# An antibody Fv against signal recognition particle 19 kDa protein

The target is signal recognition particle 19 kDa protein from a Candidatus Bathyarchaeota archaeon.

Target sequence: MRRRDEIVLWPAYFDLTKTRSQGRRVPKKLAKANPSVDDIAKALQSLNVPHRIVPDAAYPRIPYERKGMILVKKVMPKNKFIKEVAAKIESSRSISGARKT

Starting Fv, numbered sequentially along each chain: VH: QVQLVQSGAEVKKPGASVKVSCKASGYTSTDLEIHWVRQAPGQGLEWMGWINLDSGDTNFAQIFQGRVTLTRDTSISTAYMDLNRLKSDDTAVYYCARNHRKPGYSYSIRLDVWGAGTTVTVSS VL: DIQMTQSPSSLSASVGDRVTITCQASQDIDIWLNWYQQQPGKAPKLLIYDATTLHTGVPSRFSGSGSGTDFTFTISSLQPEDIGTYYCQQVLTGPTFGGGTKLEIK

Structure prediction before any mutation:
């Protein structure tokens, strides 16, 4: 499933409704309430980052929630990449909030 | 099937600008991403950048930063590529191509529909 | 930028021959590589994406293999309509094309 040099992006990383101990990895100002793998995927597409979606994967800290995960080849330190993706989700949220889908 | 129709050939002098259009037709899509690729005479393919026709988001190859502008008109499903400060080595065929991300679990750039190309000649 | 070294730059083969073209990436790009065919006077045409996946409608004589840095494109039995130039394209980051392989029929 996971290839060499891949990192995992979980929706919880970007989730405004989660504490850091619950898995959020970005400041709340860069987070979105109840983000989906689709939100992450759109951000990655906007960055021209190839990725794989694993639907229904369960985040280990919240195993009863099957929100999926995304696999991406690591090209920079994970924490830096997570923040860049979060910034793009936040930017896309402003555009998507104008009713485009 | 999606078709991409490009504007006609252009002849320009060094220092001028050119604007090439790429009209998408033959389907409906809520997430159409248009890429621009050029090919100098007798040379290979060179990626320039892309624009998402829905959001207006853009991305450019570093070598074109500051010289290329990508825009769109959503009412006519048309992407535009503007290249300024033209030089003789900008003489090329300029293609637009659709990035099609088929439903599934693997996503990447896949340029599956191409326009016929627009010849831009830059000569003094 | 990731450089793509494509070999050979040109080759000549007979109808029915097995043809092999290679691309080498300057760094590990996993499977994120496409192959395109450009027939004379035409726009490029997508043949293969994700290194090995045949695009819809592409004949099964075309195949791709490899991952990481070394990739191979194969035509199992060359046909007259396969004349043209073949390009690989890495799509991991800032997509870049290989230099192309011009395929001629003897």
């Amino acid at each position: 499933m996971r290839r060499r040099d891949e990192i995992v992006l979980w929706p919880a990383y970007f989730d405004l409704t989660k504490t850091r101990s619950q898995g959020r990895r970005v400041p709340k100002k860069l987070a979105k309430a109840n983000p989906s793998v689709d939100d992450i995927a759109k951000a990655l597409q906007s960055l021209n980052v190839p990725h794989r979606i694993v639907p229904d994967a369960a985040y280990p800290r919240i195993p009863y929630e099957r929100k999926g995960m995304i696999l991406v080849k690591k090209v920079m330190p994970k924490n830096k990449f997570i923040k860049e993706v979060a910034a793009k989700i936040e930017s896309s949220r402003s555009i998507s909030g104008a009713r485009k889908t | 099937q999606v078709q991409l129709v490009q504007s006609g050939a252009e002849v320009k002098k060094p220092g001028a600008s050119v604007k090439v259009s790429c009209k998408a037709s033959g389907y409906t899509s809520t997430d159409l991403e248009i890429h621009w690729v050029r090919q100098a005479p007798g040379q290979g393919l060179e990626w320039m950048g892309w624009i998402n026709l829905d959001s207006g988001d853009t991305n450019f190859a570093q070598i074109f930063q500051g010289r290329v502008t990508l825009t769109r008109d959503t009412s006519i499903s048309t992407a535009y590529m503007d290249l300024n400060r033209l030089k003789s080595d900008d003489t090329a065929v300029y293609y637009c191509a659709r990035n099609h991300r088929k439903p599934g679990y693997s996503y990447s750039i896949r340029l599956d529909v191409w326009g016929a190309g627009t010849t831009v000649t830059v000569s003094s | 930028d990731i450089q793509m070294t494509q070999s050979p730059s040109s080759l000549s083969a007979s109808v029915g021959d097995r043809v092999t073209i290679t691309c080498q990436a300057s760094q590990d790009i996993d499977i994120w590589l496409n192959w395109y065919q450009q027939q004379p006077g035409k726009a490029p045409k997508l043949l293969i994406y994700d290194a090995t996946t045949l695009h819809t409608g592409v004949p099964s004589r075309f195949s791709g293999s490899g991952s990481g840095t070394d990739f191979t494109f194969t035509i199992s039995s060359l046909q007259p309509e396969d004349i043209g130039t073949y390009y690989c394209q890495q799509v991991l980051t800032g997509p870049t094309f290989g230099g192309g392989t011009k395929l001629e029929i003897k």

All structures and binding outcomes here are computed, and none has been measured.

## Heavy CDR3 and the target's N48 loop

The first design makes heavy Y107->L. The tyrosine packs against target Q45, H51 and I53, and its backbone hydrogen-bonds to that of H51. With leucine, predicted binding comes out far weaker than for the starting Fv, which remains the working design. The model finds no reliable binding arrangement. A branched, wholly nonpolar side chain may suit this partly polar surface poorly.

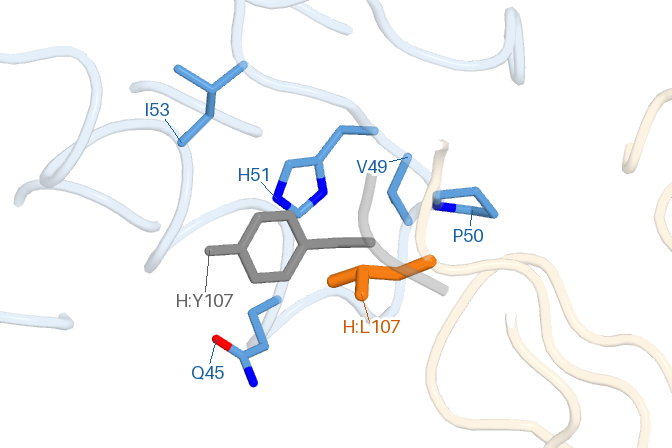
Heavy Y107->L near target Q45, H51 and I53, with the old side chain gray, the new one orange and target residues blue. Here and below, any dashes link polar atoms that lie close in one sampled model; the description keeps to bonds found in a majority of the models.

Heavy I109->P replaces an isoleucine resting against target N48. The predicted outcome is a gain, and this becomes the working design. Proline contacts both N48 and P50, while heavy E33 and N99 gain hydrogen bonds to N48 and heavy S106 packs against target R52. Proline restricts the backbone, so it may hold CDR3 in a shape that seats its neighbors better.

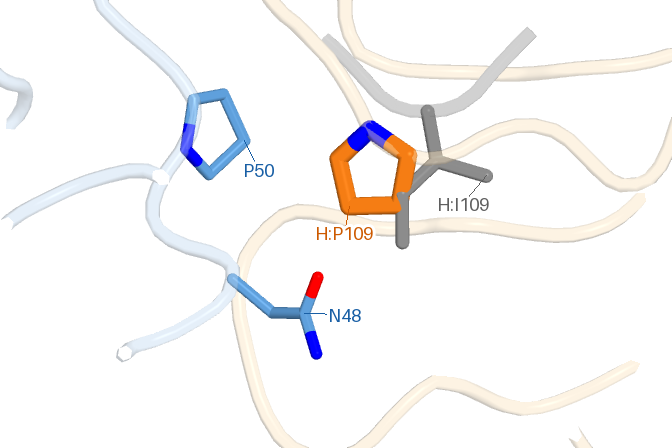
Heavy I109->P beside target N48 and P50.

Next come heavy H35->Y and light V91->H. Both original residues graze target N48, and the valine also brushes P50. This variant is predicted to be a far weaker binder and is dropped. No convincing complex forms. Two larger side chains may crowd the target loop, though either could be responsible.

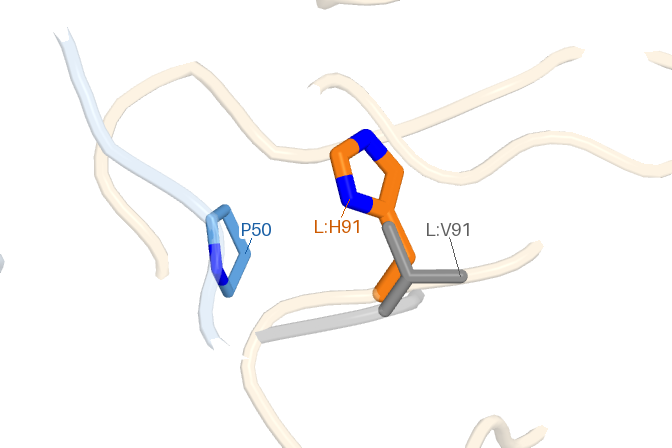
Light V91->H beside target P50.

## The target strands and the light chain

Heavy Y105->F is paired with light W32->R. The tyrosine shares a backbone hydrogen bond with target I53 and lies against P55, while the tryptophan covers target P50 and R52. In predicted binding, the pair badly underperforms the working design and is discarded. The model cannot place the antibody with confidence. Trading a broad ring for a positive charge beside R52 seems the likelier cause, but neither mutation is tested alone.

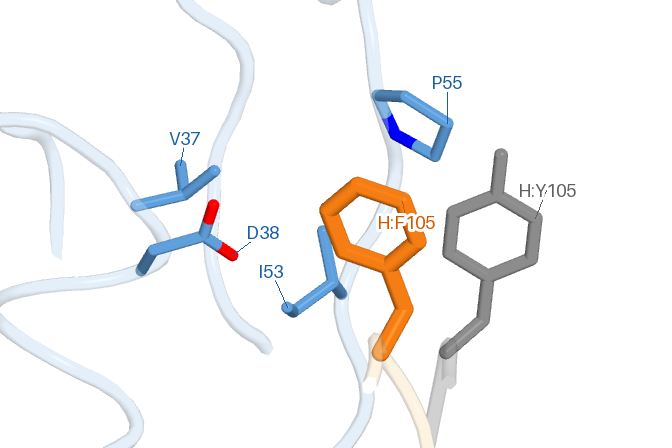
Heavy Y105->F near target I53 and P55.

Heavy N99->L and light L92->E remove, respectively, a hydrogen bond donor and acceptor facing target N48 and a leucine packed against target K73 and V75. On this prediction, they would make binding much weaker, so neither is kept. The antibody docks differently: heavy L99 has no consistent contact, and light E92 forms salt bridges with target R25 and K78 and a backbone hydrogen bond to R2. These new bonds apparently cannot make up for disrupting the original interface.

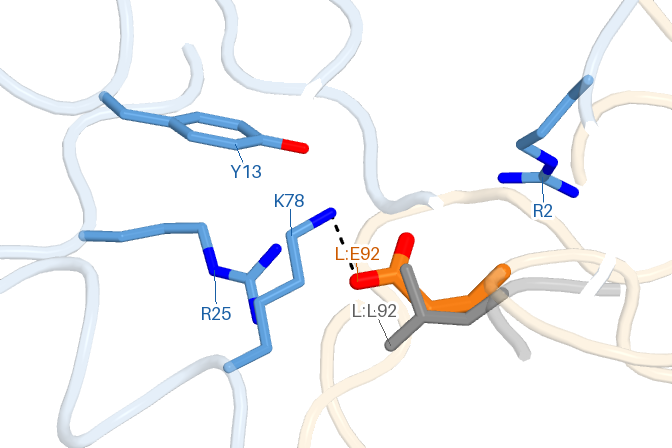
Light L92->E near target R2, R25 and K78, with the old binder laid onto the new pose.

The next design combines heavy Y107->H with light D28->W. The tyrosine contacts target Q45 and H51 and now hydrogen-bonds to N48, while the aspartate forms a salt bridge with target K73. Modelled binding comes out far weaker, and the working design stays. No dependable pose emerges. Histidine has less reach than tyrosine and tryptophan cannot form the salt bridge, so both may contribute.

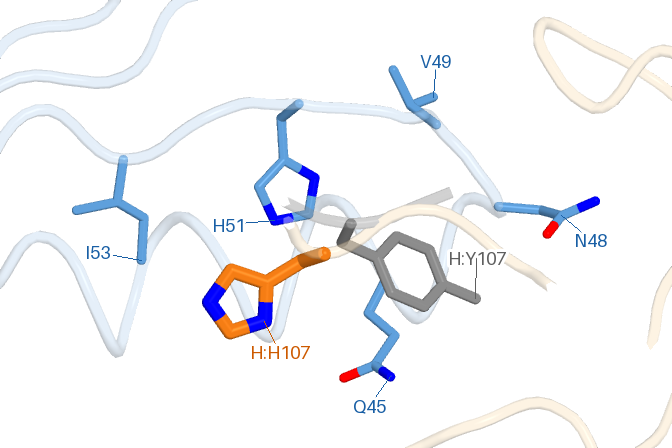
Heavy Y107->H among target Q45, N48, H51 and I53.

Heavy P109->Q accompanies light D30->N. The proline sits against target N48 and P50, and the aspartate pairs with target R52 despite lying near the like-charged E6. The computed outcome is a large loss, and the pair is set aside. Heavy Q109 only skims N48, and light N30 only skims E6 and K73. The heavy E33, N99 and S106 contacts that arrived with proline vanish. Both a looser CDR3 and the missing salt bridge could explain the loss.

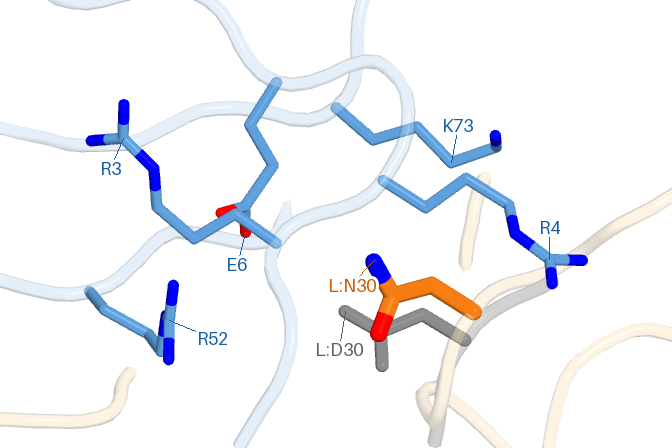
Light D30->N near target E6, R52 and K73.

Heavy Y105->N changes only the tyrosine that bonds to the target I53 backbone and touches P55. The variant is predicted to bind about as well as the working design and is not adopted. Asparagine keeps the backbone bond but gives up P55, suggesting that the ring adds little.

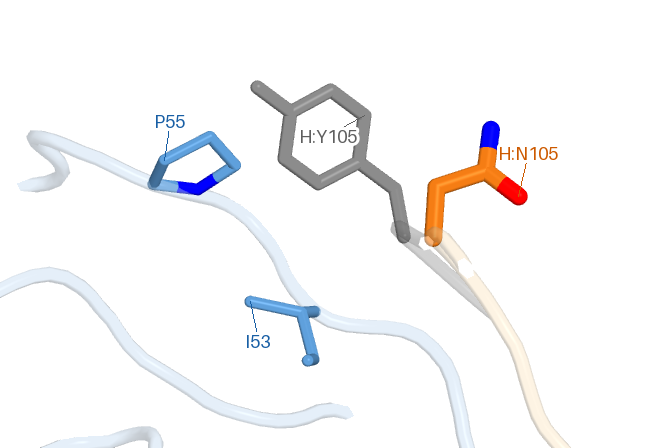
Heavy Y105->N beside target I53 and P55.

Light I29->T alters a residue in faint contact with target K73. Its predicted binding roughly matches that of the working design, which is retained. Threonine makes no lasting contact, although heavy S108 now packs against target P50. This light-chain position seems peripheral.

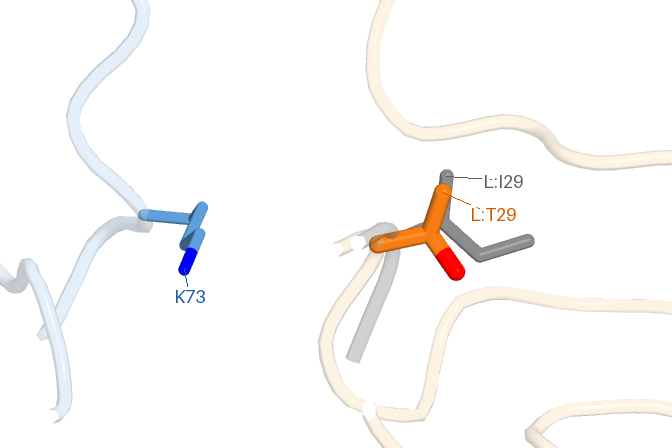
Light I29->T near target K73.

## The heavy chain around target Q45 to N48

Heavy S55->G is combined with the reversion heavy P109->I. The serine grazes target I95, and the proline contacts N48 and P50. These mutations are expected to weaken binding greatly and are not kept. Glycine has no stable contact, and isoleucine reaches only N48. Heavy E33 loses its bond to N48, and heavy S106 and light D30 lose their hold on R52. This fits a loop-organizing role for proline, though the glycine may also cost something.

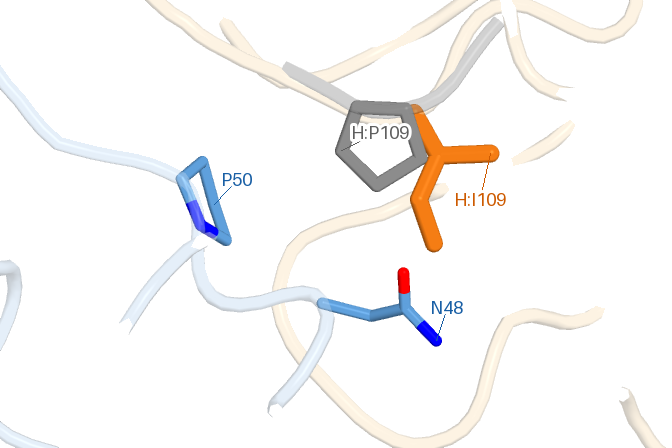
Heavy P109->I beside target N48 and P50.

Heavy E33->Q and heavy R101->I change a glutamate hydrogen-bonded to target N48 and an arginine brushing target Q45. Predicted binding comes out stronger, making this the working design. Heavy Q33 packs against N48 and hydrogen-bonds to the target S46 backbone, as heavy N52 now does too. Heavy I101 still only brushes Q45. Unlike glutamate, glutamine can donate a hydrogen bond to a backbone carbonyl, which may help here, but the credit belongs to the pair.

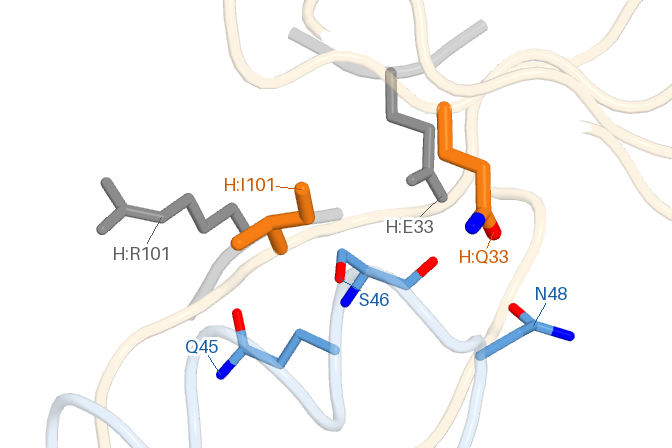
Heavy E33->Q and heavy R101->I near target Q45, S46 and N48.

Heavy Y107->Q revisits the tyrosine lying against target Q45 and H51. The predicted outcome is a wash, and tyrosine stays. Glutamine preserves the packing and backbone bond with H51 and adds a hydrogen bond to Q45. A ring therefore seems dispensable in this background, provided the side chain has reach and a polar tip.

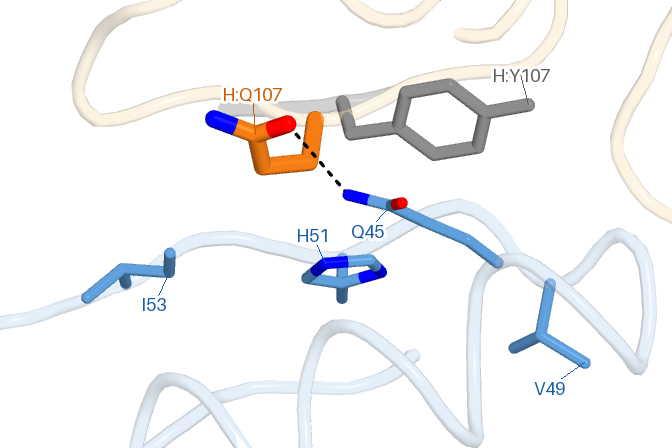
Heavy Y107->Q among target Q45, H51 and I53.

## The edges of the interface

Heavy S55->P comes with light L92->Y. The serine now lightly touches target K88, and the leucine nestles against target K73 and V75. The variant is predicted to be a weaker binder and is left behind. Proline just reaches target S91, tyrosine keeps K73 but loses V75, and light D28 loses its salt bridge to K73. The larger ring may disturb this patch, though the proline's share is unknown.

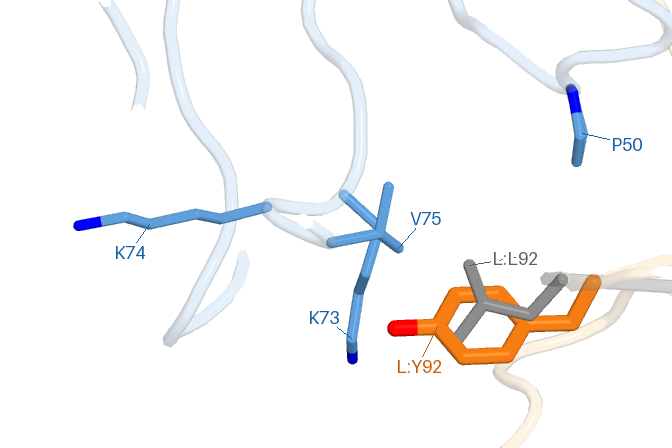
Light L92->Y near target K73 and V75.

Heavy Y105->I and light D28->E change the tyrosine at target I53 and P55 and the aspartate paired with target K73. In modelled binding, they about match the working design and are not carried forward. Isoleucine retains the I53 backbone bond without touching P55. Glutamate still packs against K73 but forms its salt bridge with target R3. Each seems to preserve what matters: a backbone bond, and an acid facing a basic patch.

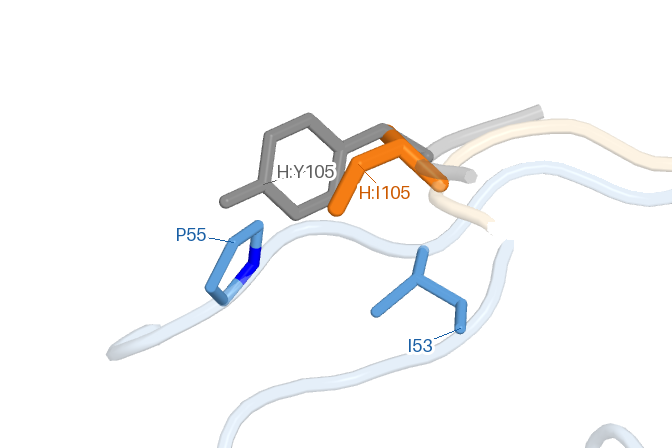
Heavy Y105->I beside target I53 and P55.

Heavy Y105->N returns alongside heavy S106->P. The tyrosine contacts target I53 and P55, while the serine grazes H51 and R52. On this prediction, the pair would strengthen binding, and it joins the working design. Heavy N105 packs against I53 and bonds to its backbone, while heavy P106 still only grazes H51 and R52. Heavy H35 gains a hydrogen bond to target N48, and the heavy I101 backbone gains one to Q45. Since asparagine alone made little difference in an earlier background, proline may help by stiffening the loop, although it is never tested separately.

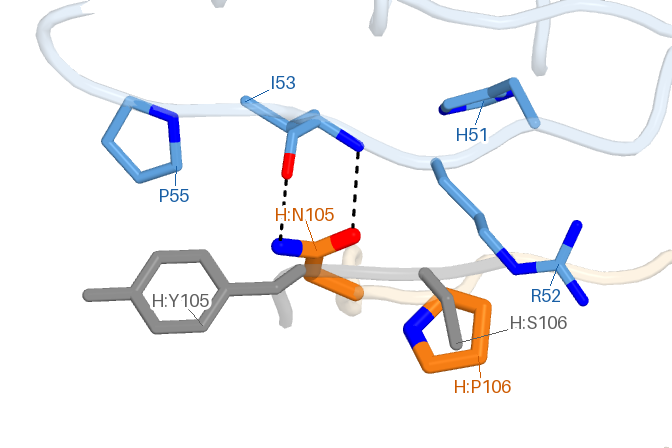
Heavy Y105->N and heavy S106->P along target H51, R52, I53 and P55.

## What the target wants

The best design carries heavy E33->Q, R101->I, Y105->N, S106->P and I109->P. It is predicted to bind far more strongly than the start, with a confidently modelled interface.

Final sequences: VH: QVQLVQSGAEVKKPGASVKVSCKASGYTSTDLQIHWVRQAPGQGLEWMGWINLDSGDTNFAQIFQGRVTLTRDTSISTAYMDLNRLKSDDTAVYYCARNHIKPGNPYSPRLDVWGAGTTVTVSS VL: DIQMTQSPSSLSASVGDRVTITCQASQDIDIWLNWYQQQPGKAPKLLIYDATTLHTGVPSRFSGSGSGTDFTFTISSLQPEDIGTYYCQQVLTGPTFGGGTKLEIK

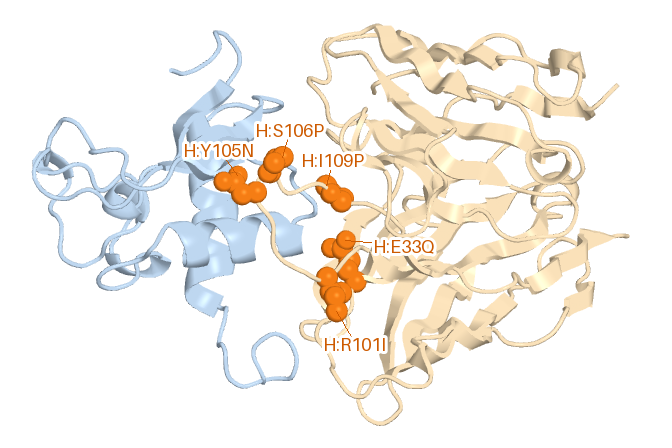
The final complex, with the target pale blue, the binder pale orange and side chains that differ from the start as orange spheres.

The predictions favor hydrogen-bonding side chains around target S46 and N48, supplied by heavy Q33, H35 and N52, with heavy W50 packing against L47 and N48. In heavy CDR3, they favor proline at 109 and the N105 and P106 pair, with bonds to the target backbone at H51 and I53. Heavy 105 needs no ring, while heavy 107 does best with tyrosine or glutamine.

Toward the edges, they favor keeping acids opposite target bases: light D28 at K73, light D30 at R52 and heavy D57 at K88. Light W32 provides a broad surface over target P50 to R52, and light L92 a compact nonpolar contact with K73 and V75.

They argue against leucine at heavy 107 and against replacing heavy P109. With less certainty, because these mutations come in pairs, they also disfavor added bulk around target N48, a positive charge at light 32, uncharged residues at light 28 and 30, and an acid or large ring at light 92.